A histidine on a loop marks one end of the binding site on this target, a bacteriophage protein from Burkholderiales. Beyond it stretches a helical surface of threonines, tyrosines and aliphatic side chains. Every structure and outcome described here is computed, and none has been checked by experiment.

The target sequence, possibly one domain of the protein: MANHIEYAGVEDVYEIAALYAVALARGHVFNDANKRTALVTTLTYLQIHGVDIPRSDQLEEIMVDVAEGTLDAVSLAEILYTLAPA

The starting design, a 91-residue minibinder: MSAKEIRRRVFEMLEELLEEIRERLGSADAMQEVIAKYMEQVEKYVSDKLAEVALPYLEAMSDYVEDGLDPKDIAEDLKIFTDVFREMVEQ

At the start, the binder's helix 3 lays L50, V53, Y57 and Y64 along the target from I48 to A33. Its helix 4 brings D73 and E76 to target H28, and I80, F81, V84 and M88 to the surface around target Y20, L24 and T41. Each mutant is made from the best design so far and compared with it.

The combination of K49->E, I80->V and E87->L is expected to weaken binding. The mutant cannot be placed reliably on the target, so only the old contacts offer clues. Binder K49, on helix 3, rests against target Q47, while on helix 4, I80 covers target A23 and L24 and E87 grazes target Y20. Valine may be too short for that nonpolar patch, though the other substitutions could matter as much.

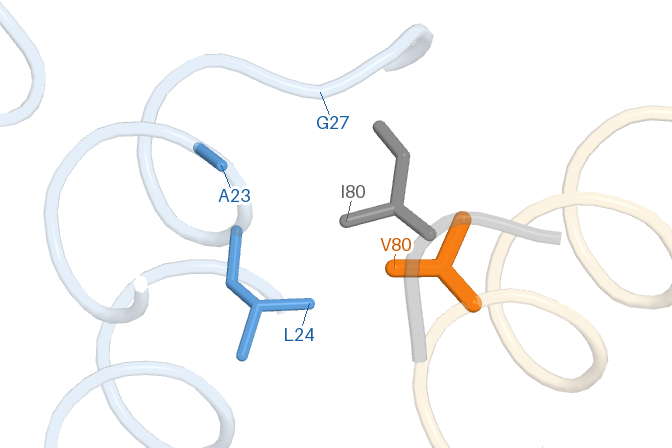
Binder I80->V beside target A23, L24 and G27, with the old side chain in gray, the new one in orange and target residues in blue. In every panel, a dashed line is a polar contact in that particular model; a bond that most other predictions lack is treated as absent in the text.

Swapping in V53->E, P56->L and Y64->M is predicted to give a far stronger binder. All three lie on helix 3. Where valine touched target T44, E53 forms a salt bridge with target R55 and a hydrogen bond to Q47. L56 brushes target V40 and R55, replacing a proline that had no steady contact and may have strained the helix. M64 gives up tyrosine's hydrogen bond to the backbone of target N34, but its flexible side chain fits against A33, N34 and now T37.

The binder also shifts, bringing Y57 onto target V40 and A60 onto target R36, and taking E76 away from target H28. The credit cannot be divided, and all three substitutions are carried forward.

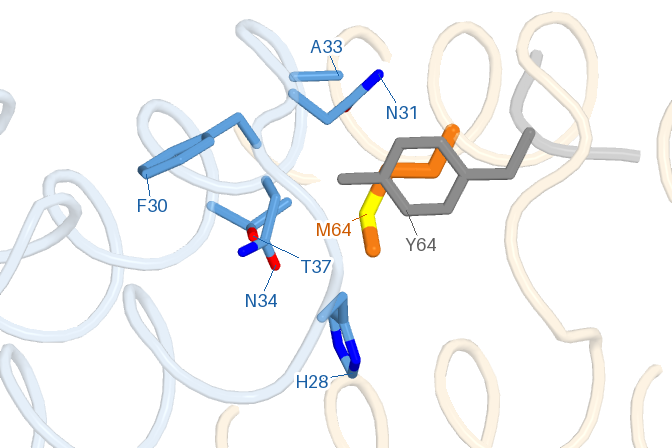
Binder Y64->M among target H28, N31, A33, N34 and T37.

According to the prediction, the mutant with Y57->L, D67->L, L69->Y and D77->L binds far worse than the best design so far. No dependable complex emerges. Binder D67, on helix 3, and D77, on helix 4, had hydrogen-bonded to target N31 and H28 respectively, which leucine side chains cannot do. Leaving that polar loop without partners plausibly hurts, as may altering Y57 over target T37 and V40, or L69 beside target N31.

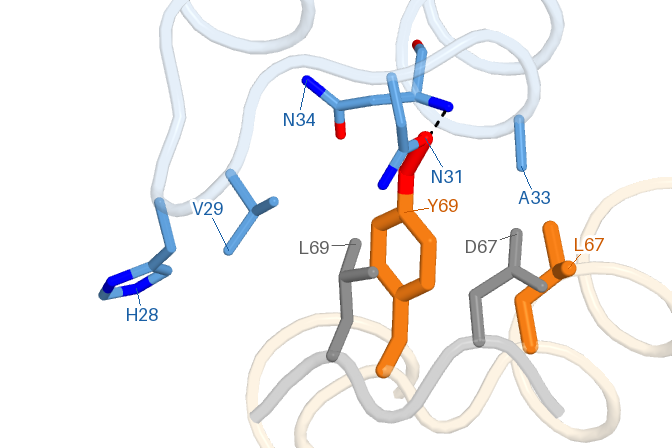
Binder L69->Y and D67->L near target H28, N31 and N34.

Together, Y57->L, D73->N and F81->I are expected to weaken binding. Binder L57 still reaches target T37 and V40, and N73 keeps the hydrogen bond to target H28. The clearest local change is on helix 4, where F81 lay across target V40, T41 and T44 and isoleucine only skims T37 and T41. A broad aromatic ring probably fills the space above these small side chains better.

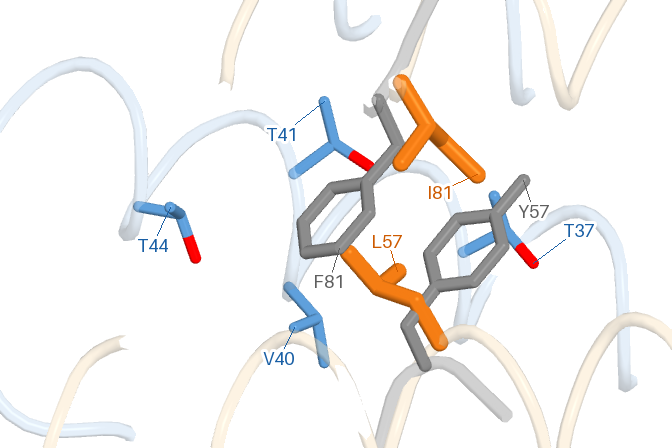
Binder Y57->L and F81->I facing target T37, V40, T41 and T44.

Introducing Y57->S, D63->Y and L69->Y leaves a much weaker predicted binder, with no trustworthy placement. On helix 3, serine removes the ring that covered target T37 and V40, and tyrosine at 63 removes the charge that paired with target R36. Either loss could matter, and a tyrosine in the binder's loop at 69 might crowd target N31.

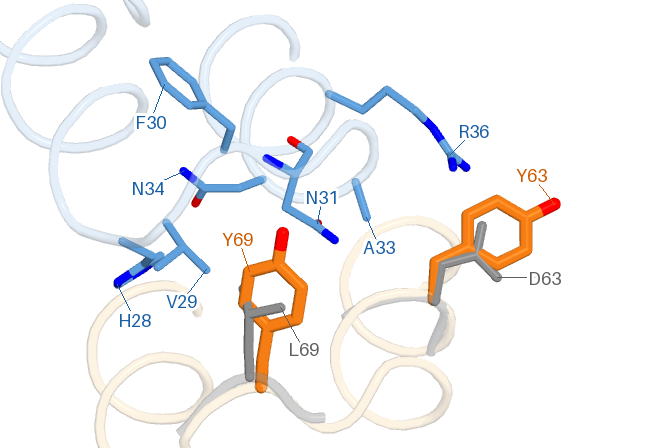
Binder L69->Y and D63->Y, overlaid on the earlier design's pose, near target H28, N31 and R36.

The L50->N, A60->P and M61->L mutant is computed to bind far worse than the best design so far. Its position on the target is uncertain. Along helix 3, L50 had leaned on target Q47 and I48, A60 on target R36, and M61 lightly on target T37. Asparagine is a poor match for a nonpolar isoleucine, and proline, which lacks a backbone amide hydrogen, may distort the helix.

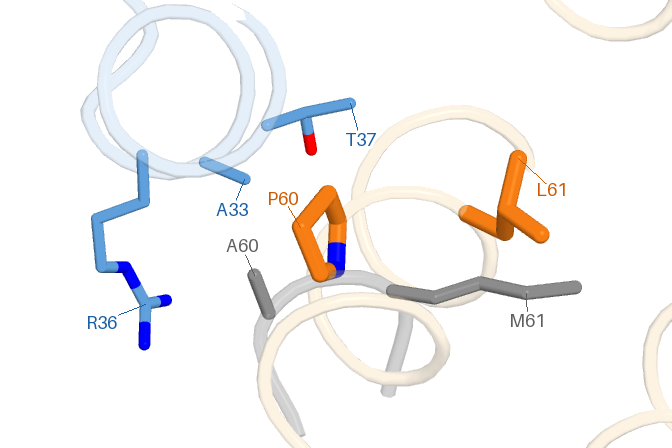
Binder A60->P and M61->L opposite target A33, R36 and T37.

Combining D63->T, I80->K and E87->K is expected to weaken binding sharply. The prediction settles on no clear arrangement. The substitutions remove the acids behind the salt bridge from binder D63 to target R36 and the hydrogen bond from binder E87 to target H49. Lysine at 80 also puts a charge where isoleucine nestled against target Y20 and L24, and burying it would probably be costly.

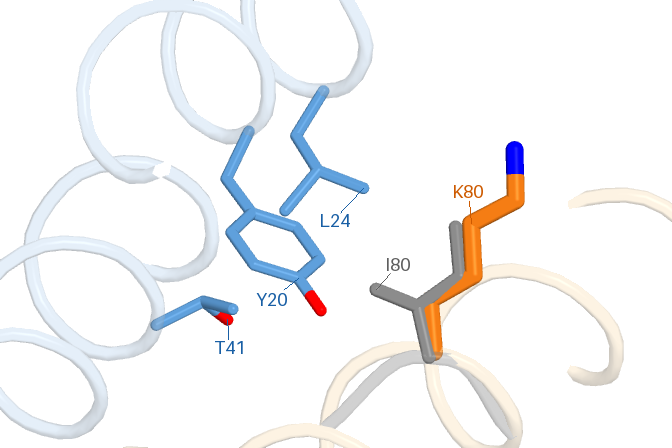
Binder I80->K, overlaid on the earlier design's pose, with target Y20, L24 and T41.

Swapping in D63->T, D73->Q, E87->R and E90->S is predicted to leave a far weaker binder. Again the docking is unreliable. Each substitution removes a negative charge: D63 faced target R36, D73 target H28 and E87 target H49, while E90 had no lasting partner. Acids suit arginine and can accept hydrogen bonds from histidine, so the first three are the likelier causes.

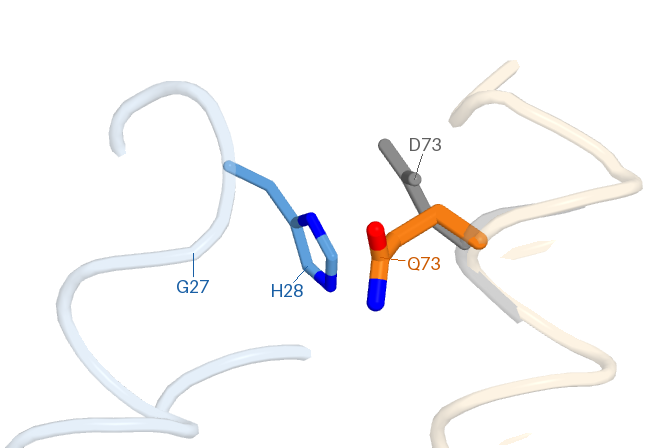
Binder D73->Q, overlaid on the earlier design's pose, next to target G27 and H28.

According to the prediction, the E59->Q, D67->L, L69->S and E87->R mutant binds much worse than the best design so far. Its new contacts cannot be read with confidence. Binder D67 and L69 had held target N31 through a hydrogen bond and nonpolar contact, and exchanging their polar and greasy characters may undo both. E87's bond to target H49 is also at stake, whereas E59 only grazed target R36.

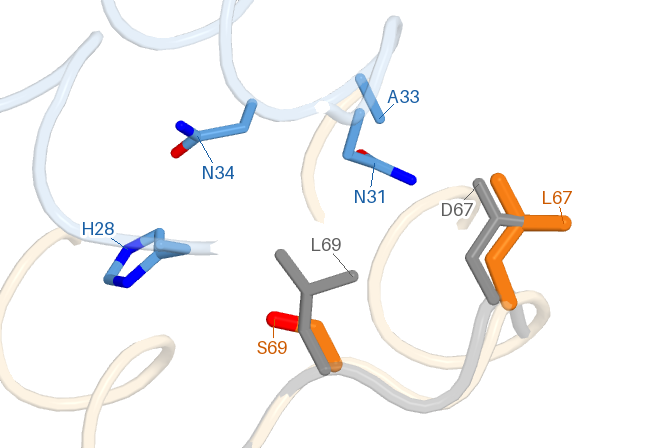
Binder D67->L and L69->S, overlaid on the earlier design's pose, around target H28, N31, A33 and N34.

The helix 4 substitutions D73->A, F81->L and V84->T are expected to weaken binding greatly. The binder sits differently on the target. Alanine loses the hydrogen bond to target H28, residue 81 leaves target V40, T41 and T44 for L24, and residue 84 keeps target Y20 but trades T44 and Y45 for L24. This suggests that the original side chains jointly hold helix 4 in register.

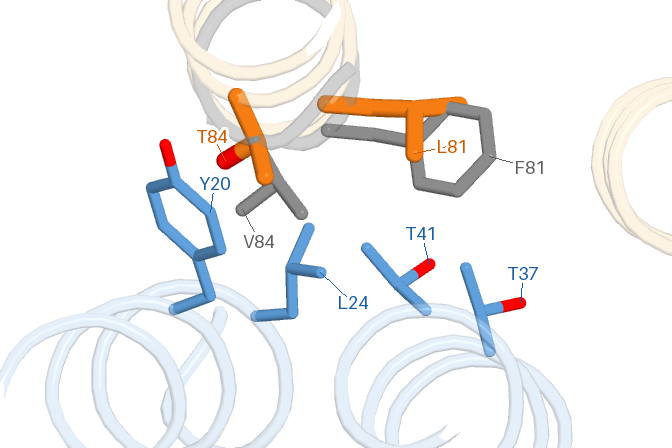
Binder V84->T and F81->L, with the old binder overlaid on the new pose, near target Y20, L24, T37 and T41.

Bringing in Y57->S, E59->W and D73->S makes for a far weaker predicted binder, with no convincing fit. Serine is probably too small to replace Y57 over target T37 and V40, and may not reach target H28 as D73 does. Tryptophan adds bulk at 59, which had been only marginally in touch with target R36.

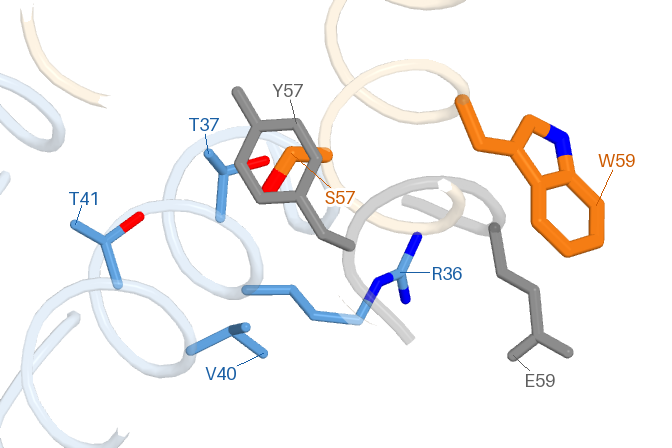
Binder Y57->S and E59->W alongside target R36, T37, V40 and T41.

With E59->Y, M61->Y and D67->I, modelled binding is far worse than for the best design so far. The bound geometry is unresolved. Binder positions 59 and 61 had only glancing contacts, with target R36 and T37, but light contact need not mean room for a ring. Isoleucine at 67 also cannot keep the hydrogen bond to target N31.

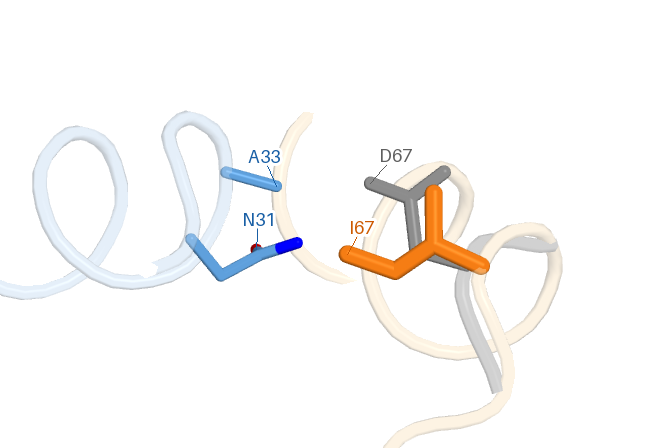
Binder D67->I, overlaid on the earlier design's pose, beside target N31 and A33.

The set E53->L, L56->I and F81->I is expected to weaken binding severely. Binder L53 finds target L43 and T44 but forfeits the salt bridge to R55 and the hydrogen bond to Q47. I56 sits more firmly on target V40 and R55, while I81 retains only target T41. Elsewhere, Y57 slips off target V40 and D67 loses its bond to target N31. The added nonpolar contact apparently cannot repay these losses.

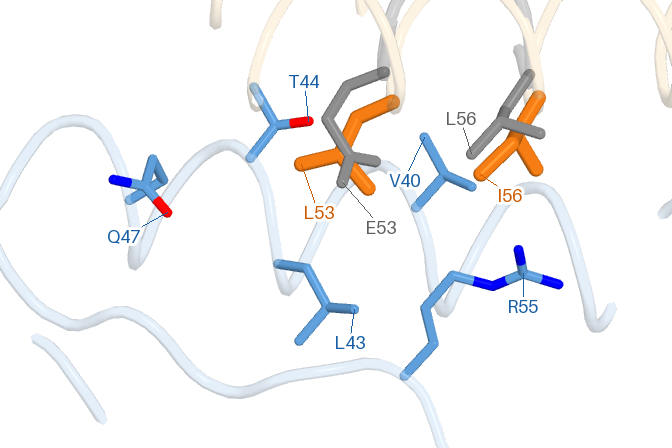
Binder E53->L and L56->I with target V40, L43, T44, Q47 and R55.

Swapping in K44->E, D77->R and V84->I is predicted to make a stronger binder. On helix 4, isoleucine keeps valine's contacts with target Y20, T44 and Y45 and extends to I48. Arginine at 77 stays against target L24, exchanging a hydrogen bond to H28 for bonds to N34 and the L24 backbone. Binder residue 44, on helix 2, has no stable contact in either form. The helix 4 changes may outweigh losses elsewhere, including I80's contact with target L24, but neither is tested alone. This mutant becomes the best design so far.

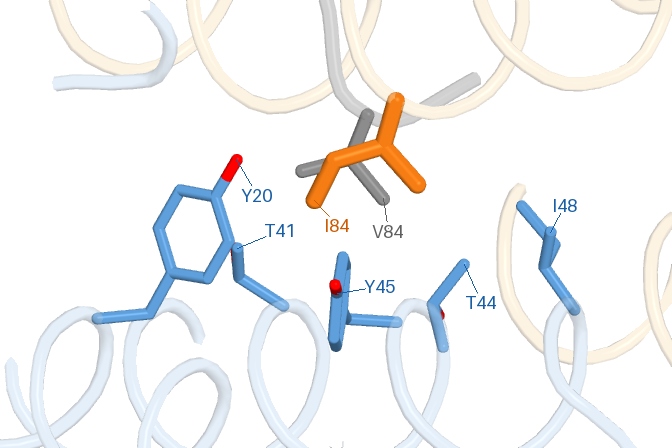
Binder V84->I amid target Y20, T44, Y45 and I48.

According to the prediction, the K49->P, R77->D, I84->V and M88->A mutant binds better than the best design so far. Binder positions 77 and 84 revert, giving up their added contacts, while I80 regains target L24. A88 still meets target I48 despite its size, and P49 only brushes target Q47, where lysine had rested. Proline is often tolerated near the start of a helix, as here in helix 3, but the contacts do not readily explain the gain. All four substitutions are kept, along with binder E44.

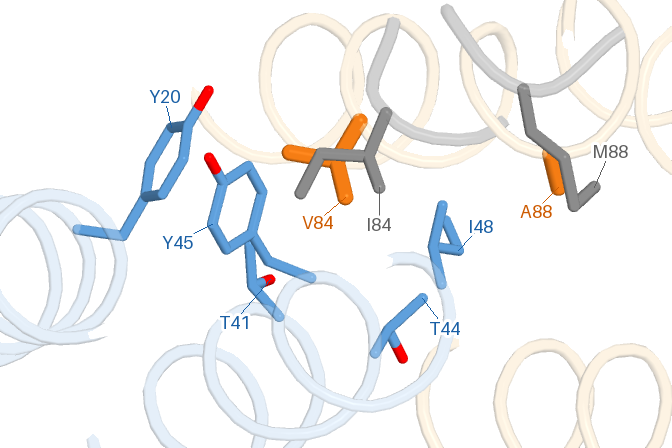
Binder I84->V and M88->A against target Y20, T44, Y45 and I48.

Adding E59->D, L69->F and V84->L is expected to weaken binding by a wide margin. Several contacts look attractive: D59 forms a salt bridge with target R36, and F69 reaches target N34 as well as H28 and N31. However, L84 leaves target Y20 while gaining T41 and I48, and I80 comes off target L24. Leucine's shape may seat helix 4 less well, though the contacts alone do not account for so large a drop.

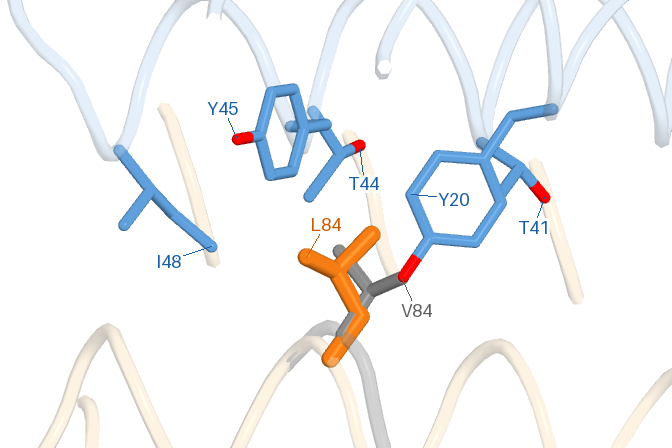
Binder V84->L surrounded by target Y20, T41, T44, Y45 and I48.

Swapping in E53->L, L56->E and L69->A is predicted to leave a weaker binder. The salt bridge to target R55 passes from binder position 53 to 56, and L53 spreads over target V40, L43, T44 and Q47. At the other end, alanine loses L69's contacts with target H28 and N31, and D67 no longer hydrogen-bonds to target N31. Since R55 still has a partner, the loosened hold on the target's loop is a plausible cause.

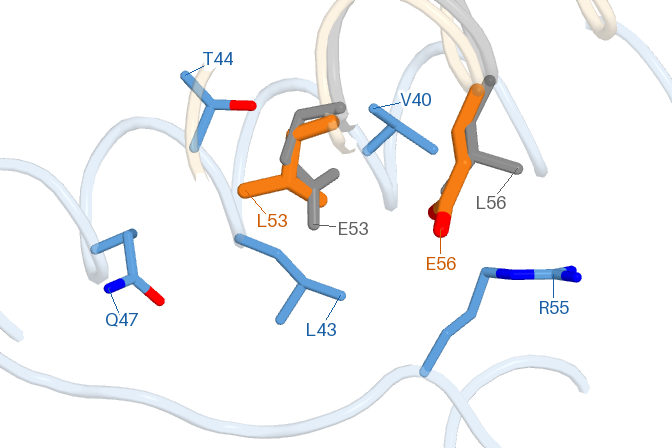
Binder E53->L and L56->E near target V40, L43, T44, Q47 and R55.

The best design overall carries K44->E, K49->P, V53->E, P56->L, Y64->M and M88->A. Its interface is modelled with confidence, and it is predicted to bind far better than the start.

Its sequence: MSAKEIRRRVFEMLEELLEEIRERLGSADAMQEVIAKYMEQVEEYVSDPLAEEALLYLEAMSDMVEDGLDPKDIAEDLKIFTDVFREAVEQ

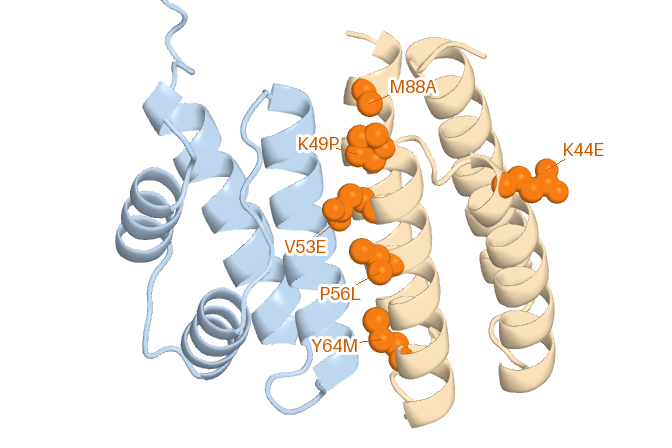
The whole final complex, with the target in pale blue, the binder in pale orange and side chains that differ from the start as orange spheres.

For this target, the predictions favor a nonpolar core spread over two binder helices. Aromatic Y57 and F81 cover target T37, V40, T41 and T44. I80 and a valine or isoleucine at 84 meet the patch around target Y20, L50 and a residue as small as alanine at 88 meet target I48, and flexible M64 lies over target A33, N34 and T37.

Around that core, they favor acidic side chains: E53 for target R55, D63 for target R36, D67 for target N31, D73 for target H28 and E87 for target H49. Leucine at 69 suits the target's loop at H28 and N31, while position 77 accommodates aspartate or arginine.

The predictions disfavor mutants that shrink the aromatics, strip the rim of its acids, put a charge at 80, replace L69, or place leucine at 84 or proline in the middle of helix 3. Because the substitutions come in groups, each of these preferences is an inference from combinations.